# Minibinder variants against an HPt domain-containing protein

The target was an HPt domain-containing protein from Azonexaceae.

Target sequence: MSVPHSLDGFDVMGAVERMLGQPLLWWQAVGLFVEHYADWEQSWRGTIGDDAEERKRVHAIRSAAANVGAGRLAETAGALEDLLLGRLAGGQSVVPEDLRQRLGNDFRESWQAAATAWKENRLGPGGSA

Starting binder sequence: ISRRRFRRLFRRILEDYVRGGGDDEALERAILDLYREEASGLTPEEFAYASLRVISEYVSEGDDPASGLDVDGAAIEALAKVYRAIKA

Here is the predicted structure of the unmutated complex.
Amino acid sequence: MSVPHSLDGFDVMGAVERMLGQPLLWWQAVGLFVEHYADWEQSWRGTIGDDAEERKRVHAIRSAAANVGAGRLAETAGALEDLLLGRLAGGQSVVPEDLRQRLGNDFRESWQAAATAWKENRLGPGGSA
Amino acid sequence: ISRRRFRRLFRRILEDYVRGGGDDEALERAILDLYREEASGLTPEEFAYASLRVISEYVSEGDDPASGLDVDGAAIEALAKVYRAIKA
């Protein structure tokens, strides 16, 4: 099978629907998530302390997670982005320490699941191009 | 078409979409024109992958506007429409 129908921890049906019902596009997005976000956590942590730069990194992962169906990651990133936007607008909200910890955990779980699936399916039936 | 030229042309399409204030029809037309004018030697699947790669790179660089435009969502939807058209 060249395009998986499920991926543990991902809302595959919703992600495919976002891509107008085209599973190939969803699967290619998973591969790009693996490739382009491999260093995201280190990059994001380097921005903590600069709300504008952190918001940009958190927005990027929120969007990427939503596109591939990593719903928990998208939700946690969304919560952090909303707090950062409030702070940039002059609000007094404090980012809870455990929110950033959850974001890191959610990212690692989702990225590792995607990376494993992408590697196994690039090496399985129909492997090399 | 080279990967570098494809990336440059597609990034220009995304930048024009942002500058134009989010004109979804113009975005779809520009992506289709790119296929027809520069990339018709690619299969529809190869074109879709090359396009998704550029969209993903653009978003990962943090270039999304704070103004609420959903550039990656709009680009993916436009690409899906173009993909359907060129595959048919």
């Amino acid at each position: 099978m060249s395009v998986p129908h499920s991926l543990d921890g991902f809302d595959v049906m919703g992600a495919v629907e976002r891509m107008l019902g085209q599973p190939l596009l969803w699967w290619q997005a998973v591969g790009l998530f693996v490739e382009h976000y491999a260093d995201w956590e280190q990059s994001w942590r380097g921005t903590i302390g600069d709300d504008a730069e952190e918001r940009k990194r958190v927005h990027a992962i929120r969007s990427a997670a939503a596109n591939v169906g990593a719903g928990r990651l998208a939700e946690t990133a969304g919560a952090l982005e909303d707090l950062l936007l409030g702070r940039l607008a002059g609000g007094q909200s404090v980012v809870p320490e455990d929110l950033r910890q959850r974001l890191g955990n959610d990212f690692r779980e989702s990225w590792q699941a995607a990376a494993t699936a992408w590697k196994e399916n690039r090496l399985g039936p129909g492997g090399s191009a | 078409i080279s990967r570098r030229r494809f990336r440059r042309l597609f990034r220009r399409i995304l930048e024009d979409y942002v500058r134009g204030g989010g004109d979804d029809e113009a975005l779809e037309r520009a992506i289709l024109d790119l296929y027809r004018e520069e990339a018709s030697g690619l299969t529809p699947e190869e074109f879709a992958y090359a396009s998704l790669r550029v969209i993903s790179e653009y978003v990962s660089e943090g270039d999304d506007p704070a103004s609420g435009l959903d550039v990656d969502g709009a680009a993916i939807e436009a690409l899906a429409k173009v993909y359907r058209a060129i595959k048919a």

All structures and binding outcomes here were predicted by computation, and none was measured.

## 1. D70S

The predicted effect of D70S on target engagement was a large improvement over the starting design. Neither aspartate nor serine held a steady target contact from this loop position. Elsewhere, binder E45, Y49 and L52 gained packing against target Q28, G31 and A29, while polar links to target E35, H36 and N67 were lost. These shifts did not clearly explain the gain. The variant became the working design.

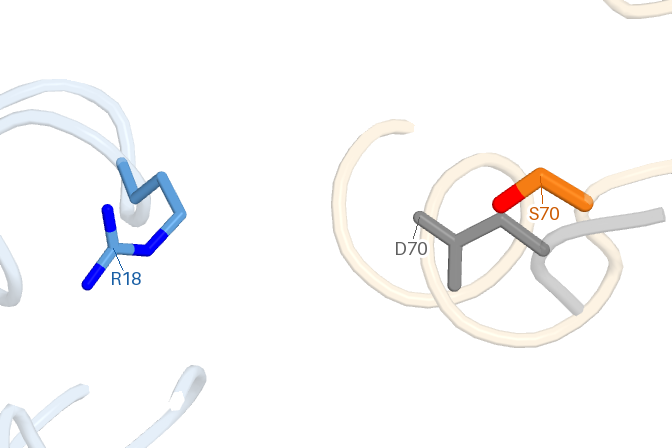
D70S near target R18, with the old side chain in gray, the new one in orange and the target residue in blue. In every panel, a dashed line is a polar contact in that particular model; the description keeps to bonds found in a majority of the models.

## 2. D64P

D64P had an unfavorable effect on predicted binding. The loop aspartate had made no lasting contact, whereas proline lay against target R55, K56 and H59. Nearby binder residues also gained contacts, but E45 lost target Q28, and Y49 lost target G31 and E35. Those losses along helix 3 may have outweighed the new packing. The working design was unchanged.

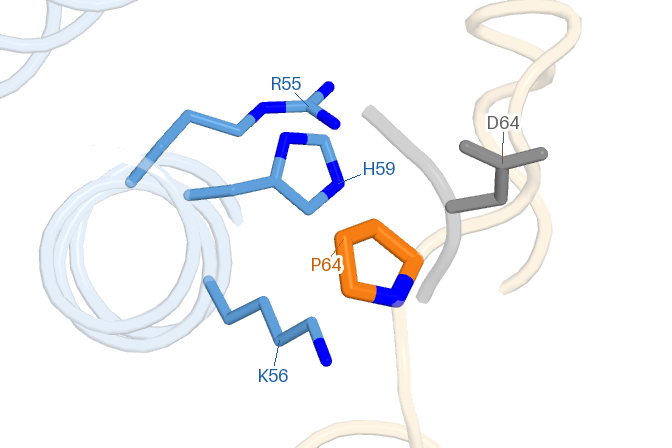
D64P beside target R55, K56 and H59, with the old binder laid onto the new pose.

## 3. D64P and E77L

Set against the working design, the variant with D64P and E77L was predicted to bind tighter. The proline again met target R55, K56 and H59. On binder helix 4, E77 had only grazed target L20, and leucine now packed against it. Since D64P alone had hurt, the benefit pointed to E77L, at least alongside the proline, plausibly because a nonpolar side chain suited the target leucine better than a charged one. Both swaps were carried forward.

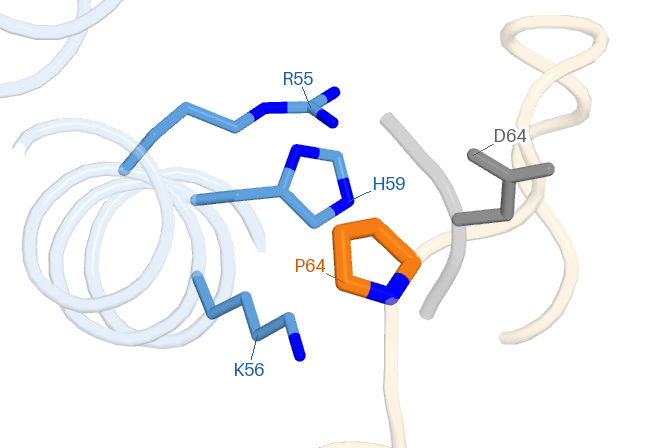
D64P with target R55, K56 and H59, the old binder superimposed on the new pose.

## 4. S56F and A66P

Checked in silico, S56F with A66P looked like a wash. On binder helix 3, position 56 traded a hydrogen bond to target H36 for ring packing against target A29, L32, F33 and H36. Loop position 66 had no steady contact before or after. The added packing may have been offset by the lost bond or by the proline. Neither swap was kept from this variant.

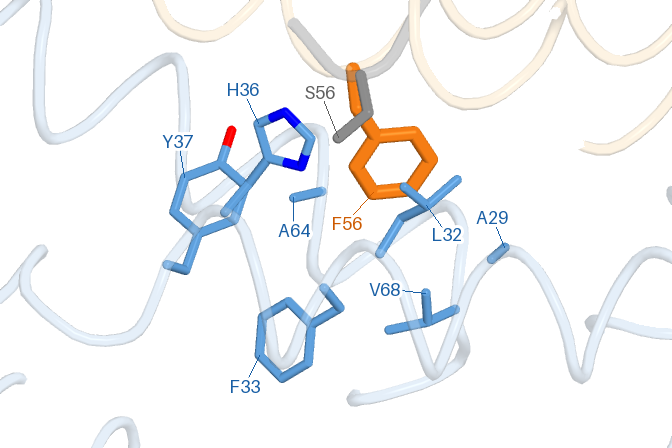
S56F among target A29, L32, F33, H36 and Y37.

## 5. G62T

The modelled complex bearing G62T was likely looser than that of the working design. Neither residue at this binder loop position touched the target consistently, so contacts did not explain the result. Threonine allows fewer backbone shapes than glycine, which might have mattered in this background. The swap was set aside.

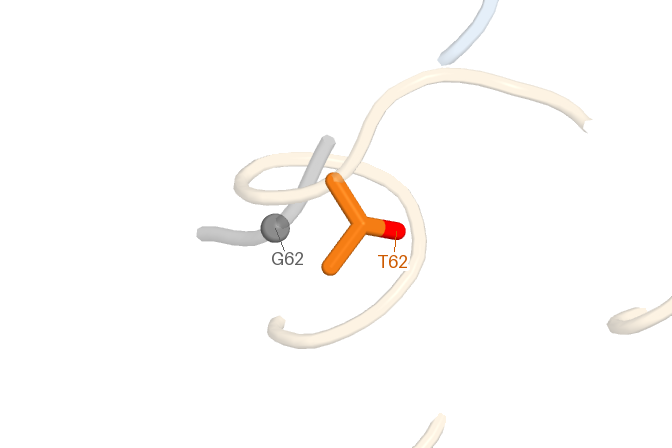
G62T, with no target residue near enough to be drawn.

## 6. R53H, D72T and Y83I

Engineered into the working design, R53H, D72T and Y83I loosened predicted binding greatly. On binder helix 3, H53 still leaned on target L32 but lacked arginine's salt bridge to target E35. On helix 4, T72 gave up aspartate's hydrogen bonds to target S63 and N67. Binder I83 only brushed target Q22, where tyrosine had covered Q22 and L25. Each swap thinned the interface, and the cost could not be assigned to any one. All were dropped.

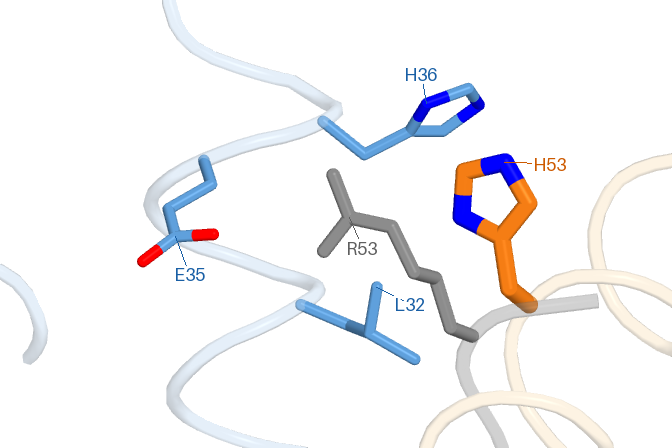
R53H beside target L32, E35 and H36.

## 7. S60V, D72L and L77V

With S60V, D72L and L77V, predicted target engagement was sharply reduced relative to the working design. Previously, S60 on binder helix 3 had rested on target Y37, while on helix 4 D72 had hydrogen-bonded to target S63 and N67 and L77 had met target L20. The variant could not be placed reliably on the target, so its new contacts were unknown. It was not kept.

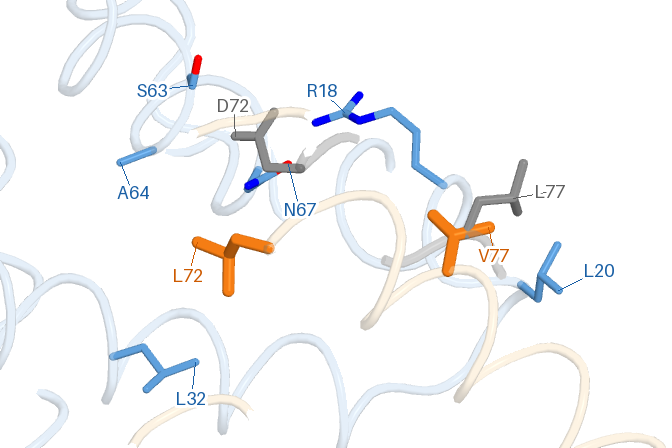
D72L and L77V with target L20, S63, A64 and N67.

## 8. Y49S and P64W

The computed effect of Y49S with P64W was strongly unfavorable. Y49 on binder helix 3 had spanned target Q28 and L32, but the short serine scarcely reached Q28. In the binder loop, W64 touched target H59 and made a backbone hydrogen bond to R55, without proline's packing on R55 and K56. Lost packing at either site could have been responsible, and the working design stood.

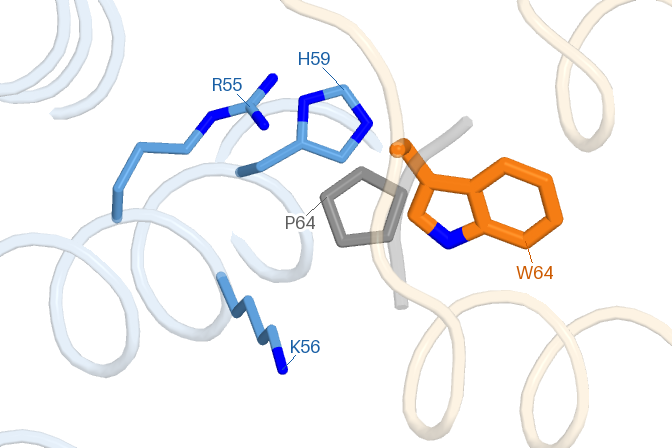
P64W beside target R55, K56 and H59.

## 9. S56F and D72M

The variant with S56F and D72M was expected to bind tighter than the working design. Binder F56 replaced serine's hydrogen bond to target H36 with packing across A29, L32, F33, H36 and Y37, a largely nonpolar and aromatic patch suited to a phenyl ring. Binder M72 lay along target S63, A64 and N67 in place of aspartate's hydrogen bonds. The neutral result for S56F with A66P suggested that methionine mattered, though neither swap was tested alone. Both entered the working design.

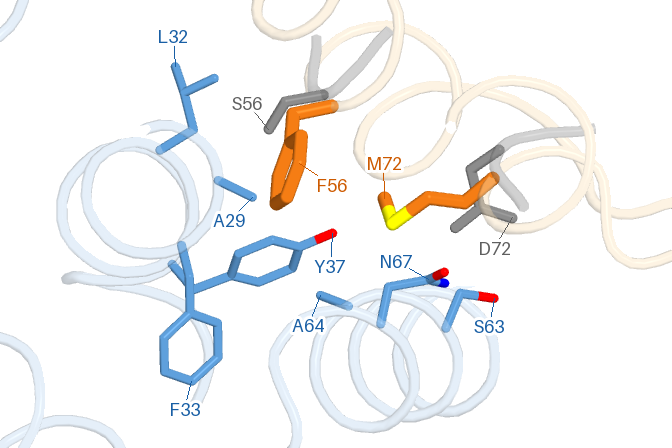
S56F and D72M with target A29, L32, F33, Y37, S63, A64 and N67.

## 10. A80M

In silico, A80M looked like a major downgrade. The alanine on binder helix 4 had sat against target M19 and L20, with a backbone hydrogen bond to Q22. Methionine also reached target L25 but lost that bond. Despite some gains elsewhere, binder L52 came off target Q28, and F56 came off target H36 and Y37. The longer side chain probably disturbed a close fit, and alanine was retained.

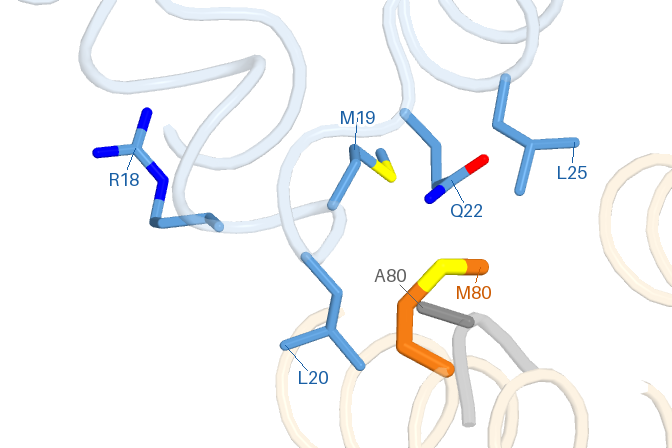
A80M among target M19, L20, Q22 and L25.

## 11. A80W

The complex bearing A80W was predicted to be much looser than that of the working design. Like methionine, tryptophan added target L25 and gave up the backbone bond to Q22, and binder L52 and F56 lost the same packing. Similar damage from a flexible chain and a rigid ring suggested that size was the problem. Alanine stayed.

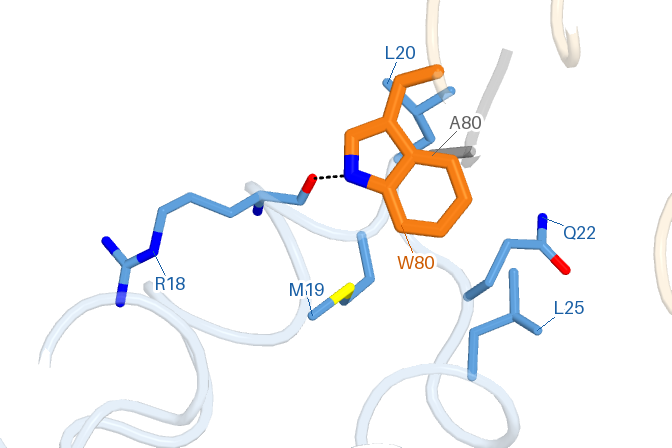
A80W among target M19, L20, Q22 and L25.

## 12. R53K, P64I and M72E

Introduced together, R53K, P64I and M72E weakened modelled binding. Binder K53 preserved the contact with target L32. In the loop, I64 kept target H59 and made a backbone hydrogen bond to R55, but lost proline's packing on R55 and K56. Binder E72 hydrogen-bonded to target S63, N67 and the backbone of A64. Those bonds may not have repaid the cost of partly burying a charge, although the loop swap could equally have been at fault. None was adopted.

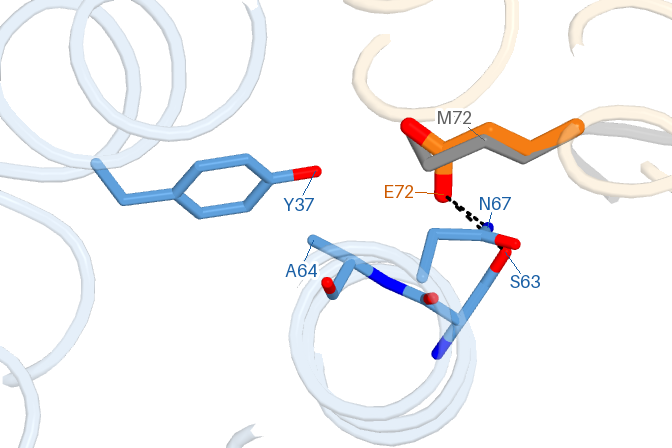
M72E beside target Y37, S63, A64 and N67.

## 13. L79I and A80T

The effect of L79I with A80T was a reduction in predicted target engagement. Position 79 on binder helix 4 had no stable target contact in either form. Binder T80 reached target L25 and lost the backbone bond to Q22, and binder L52 again left target Q28. This echoed the larger replacements for A80, though a contribution from L79I could not be excluded. The working design was kept.

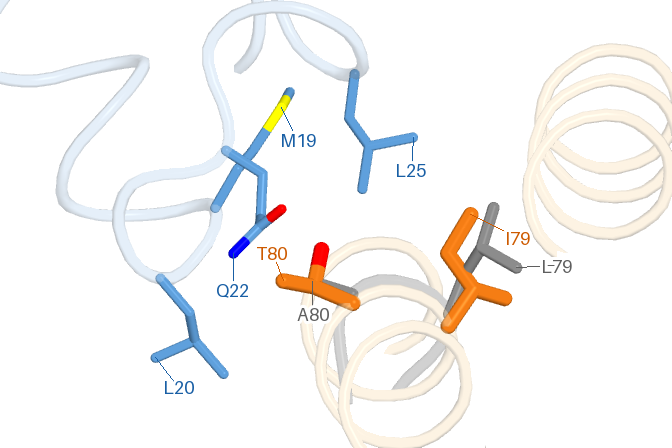
A80T and L79I with target M19, L20, Q22 and L25.

## 14. L52W and P65N

L52W with P65N came out as highly unfavorable for predicted binding. On binder helix 3, tryptophan added target L25 to leucine's contact with Q28. The backbone hydrogen bond from binder loop position 65 moved from target R55 to H36. The whole binder shifted, losing packing on target L32 and R55 and a salt bridge to target K56. Either the bulky ring or a more flexible loop might have caused the shift. Both swaps were discarded.

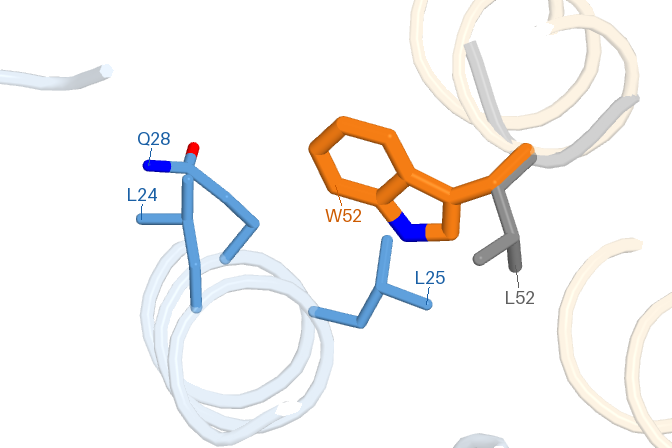
L52W near target L24, L25 and Q28, with the old binder overlaid on the new pose.

## 15. Y49E

The Y49E variant and the working design were predicted to bind about the same. Glutamate on binder helix 3 kept tyrosine's contact with target Q28 but not L32. Meanwhile, binder R53 formed a salt bridge with target E35, and binder D63 met target K56, which may have compensated. Tyrosine remained in the working design.

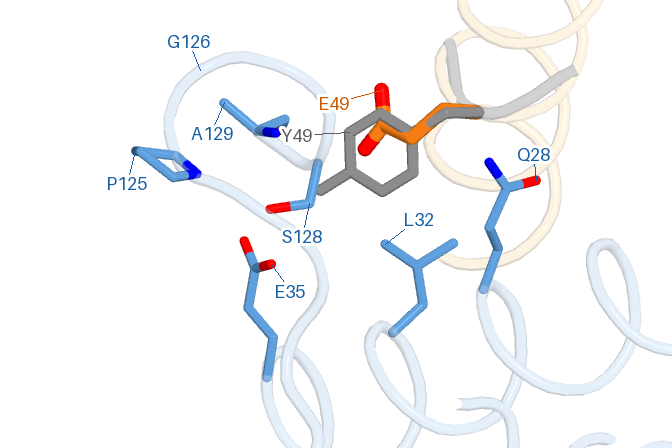
Y49E near target Q28, L32, E35 and P125.

## 16. A48S, G62T and R84I

Checked computationally, A48S, G62T and R84I together looked like an upgrade. On binder helix 3, S48 turned a glancing contact with target Q28 into a hydrogen bond. On helix 4, I84 settled against target L20 and Q22, which arginine had hardly touched. Loop position 62 only skimmed target K56 either way. Binder E45 and Y49 gained hydrogen bonds, while A80 lost its backbone bond to target Q22.

Because G62T alone had hurt an earlier design, the helix swaps seemed the likelier contributors, but neither was isolated. All three were carried forward.

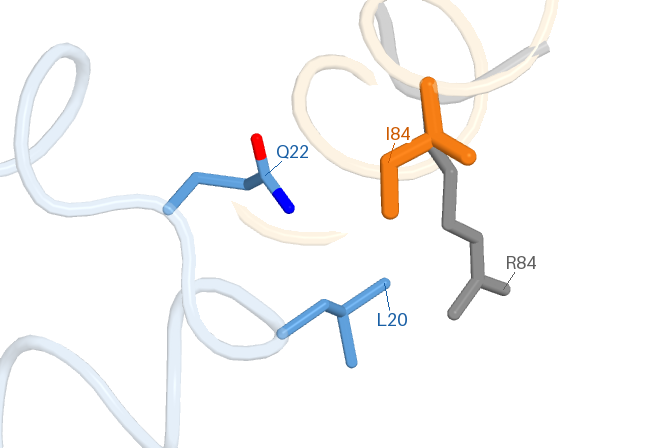
R84I beside target L20 and Q22.

## 17. E61D, M72T and K81L

The modelled complex with E61D, M72T and K81L was likely looser than that of the working design. D61 on binder helix 3 kept the backbone hydrogen bond to target K56, and L81 on helix 4 kept the contact with target L20. Binder T72 held target S63 but lacked methionine's reach to A64 and N67, and binder K87 lost a hydrogen bond to target Q22. The shorter side chain at 72 was a plausible but unproven cause. The swaps were not retained.

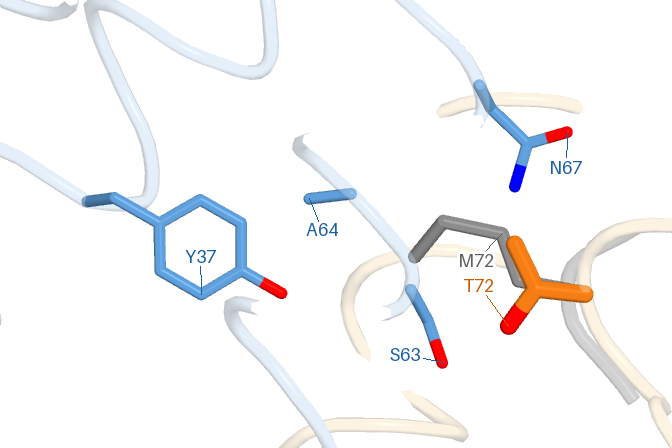
M72T beside target Y37, S63, A64 and N67.

## 18. G73N

Built into the working design, G73N left predicted binding about the same. Glycine on binder helix 4 had made only faint contact with target N67, and asparagine formed a hydrogen bond to it. Such a bond may gain little when it merely replaces bonds to water. Glycine was kept.

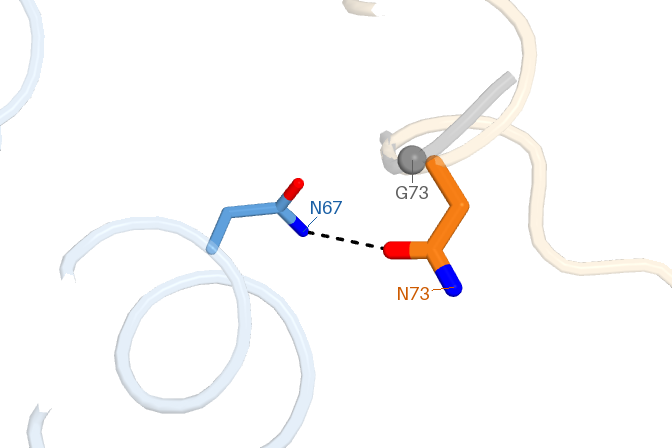
G73N beside target N67.

## Final design and what the predictions favored

Variant 16 was the best overall, with predicted binding far better than the start and a confidently modelled interface. It carried A48S, S56F, G62T, D64P, D70S, D72M, E77L and R84I.

Final binder sequence: ISRRRFRRLFRRILEDYVRGGGDDEALERAILDLYREEASGLTPEEFSYASLRVIFEYVSETDPPASGLSVMGAAILALAKVYIAIKA

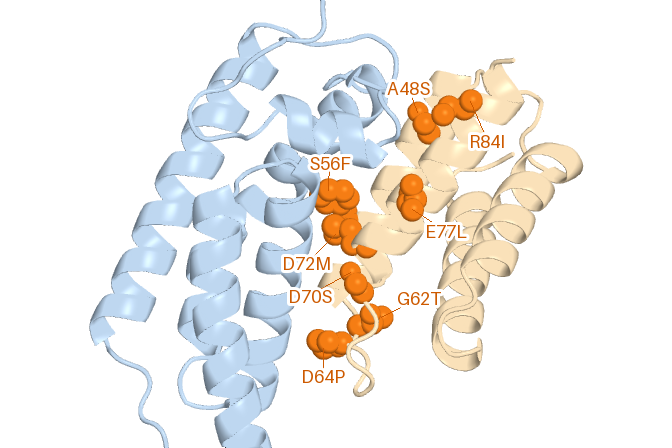
The whole final complex, with the target in pale blue, the binder in pale orange and side chains that differ from the start as orange spheres.

On binder helix 3, the predictions favored an aromatic F56 against target A29, L32, F33, H36 and Y37, when paired with M72. Binder S48 offered a small hydrogen-bonding group to target Q28, and L52 packed on the same residue. Binder position 49 accepted tyrosine or glutamate, both long enough to lie against Q28.

On binder helix 4, they favored a long, uncharged methionine at 72 across target S63, A64 and N67. Nonpolar I76, L77 and I84 covered the region around target M19 and L20, with a small alanine at 80 and Y83 against target Q22 and L25. In the binder loop, serine was strongly preferred to aspartate at 70 for reasons the contacts left open, and P64 was part of a gain only alongside L77.

The clearest thing to avoid was added bulk at binder position 80. Variants with threonine, leucine or glutamate at 72, tryptophan at 52, serine at 49, isoleucine at 83 or a large replacement for P64 were also predicted to bind more weakly, though each carried other swaps.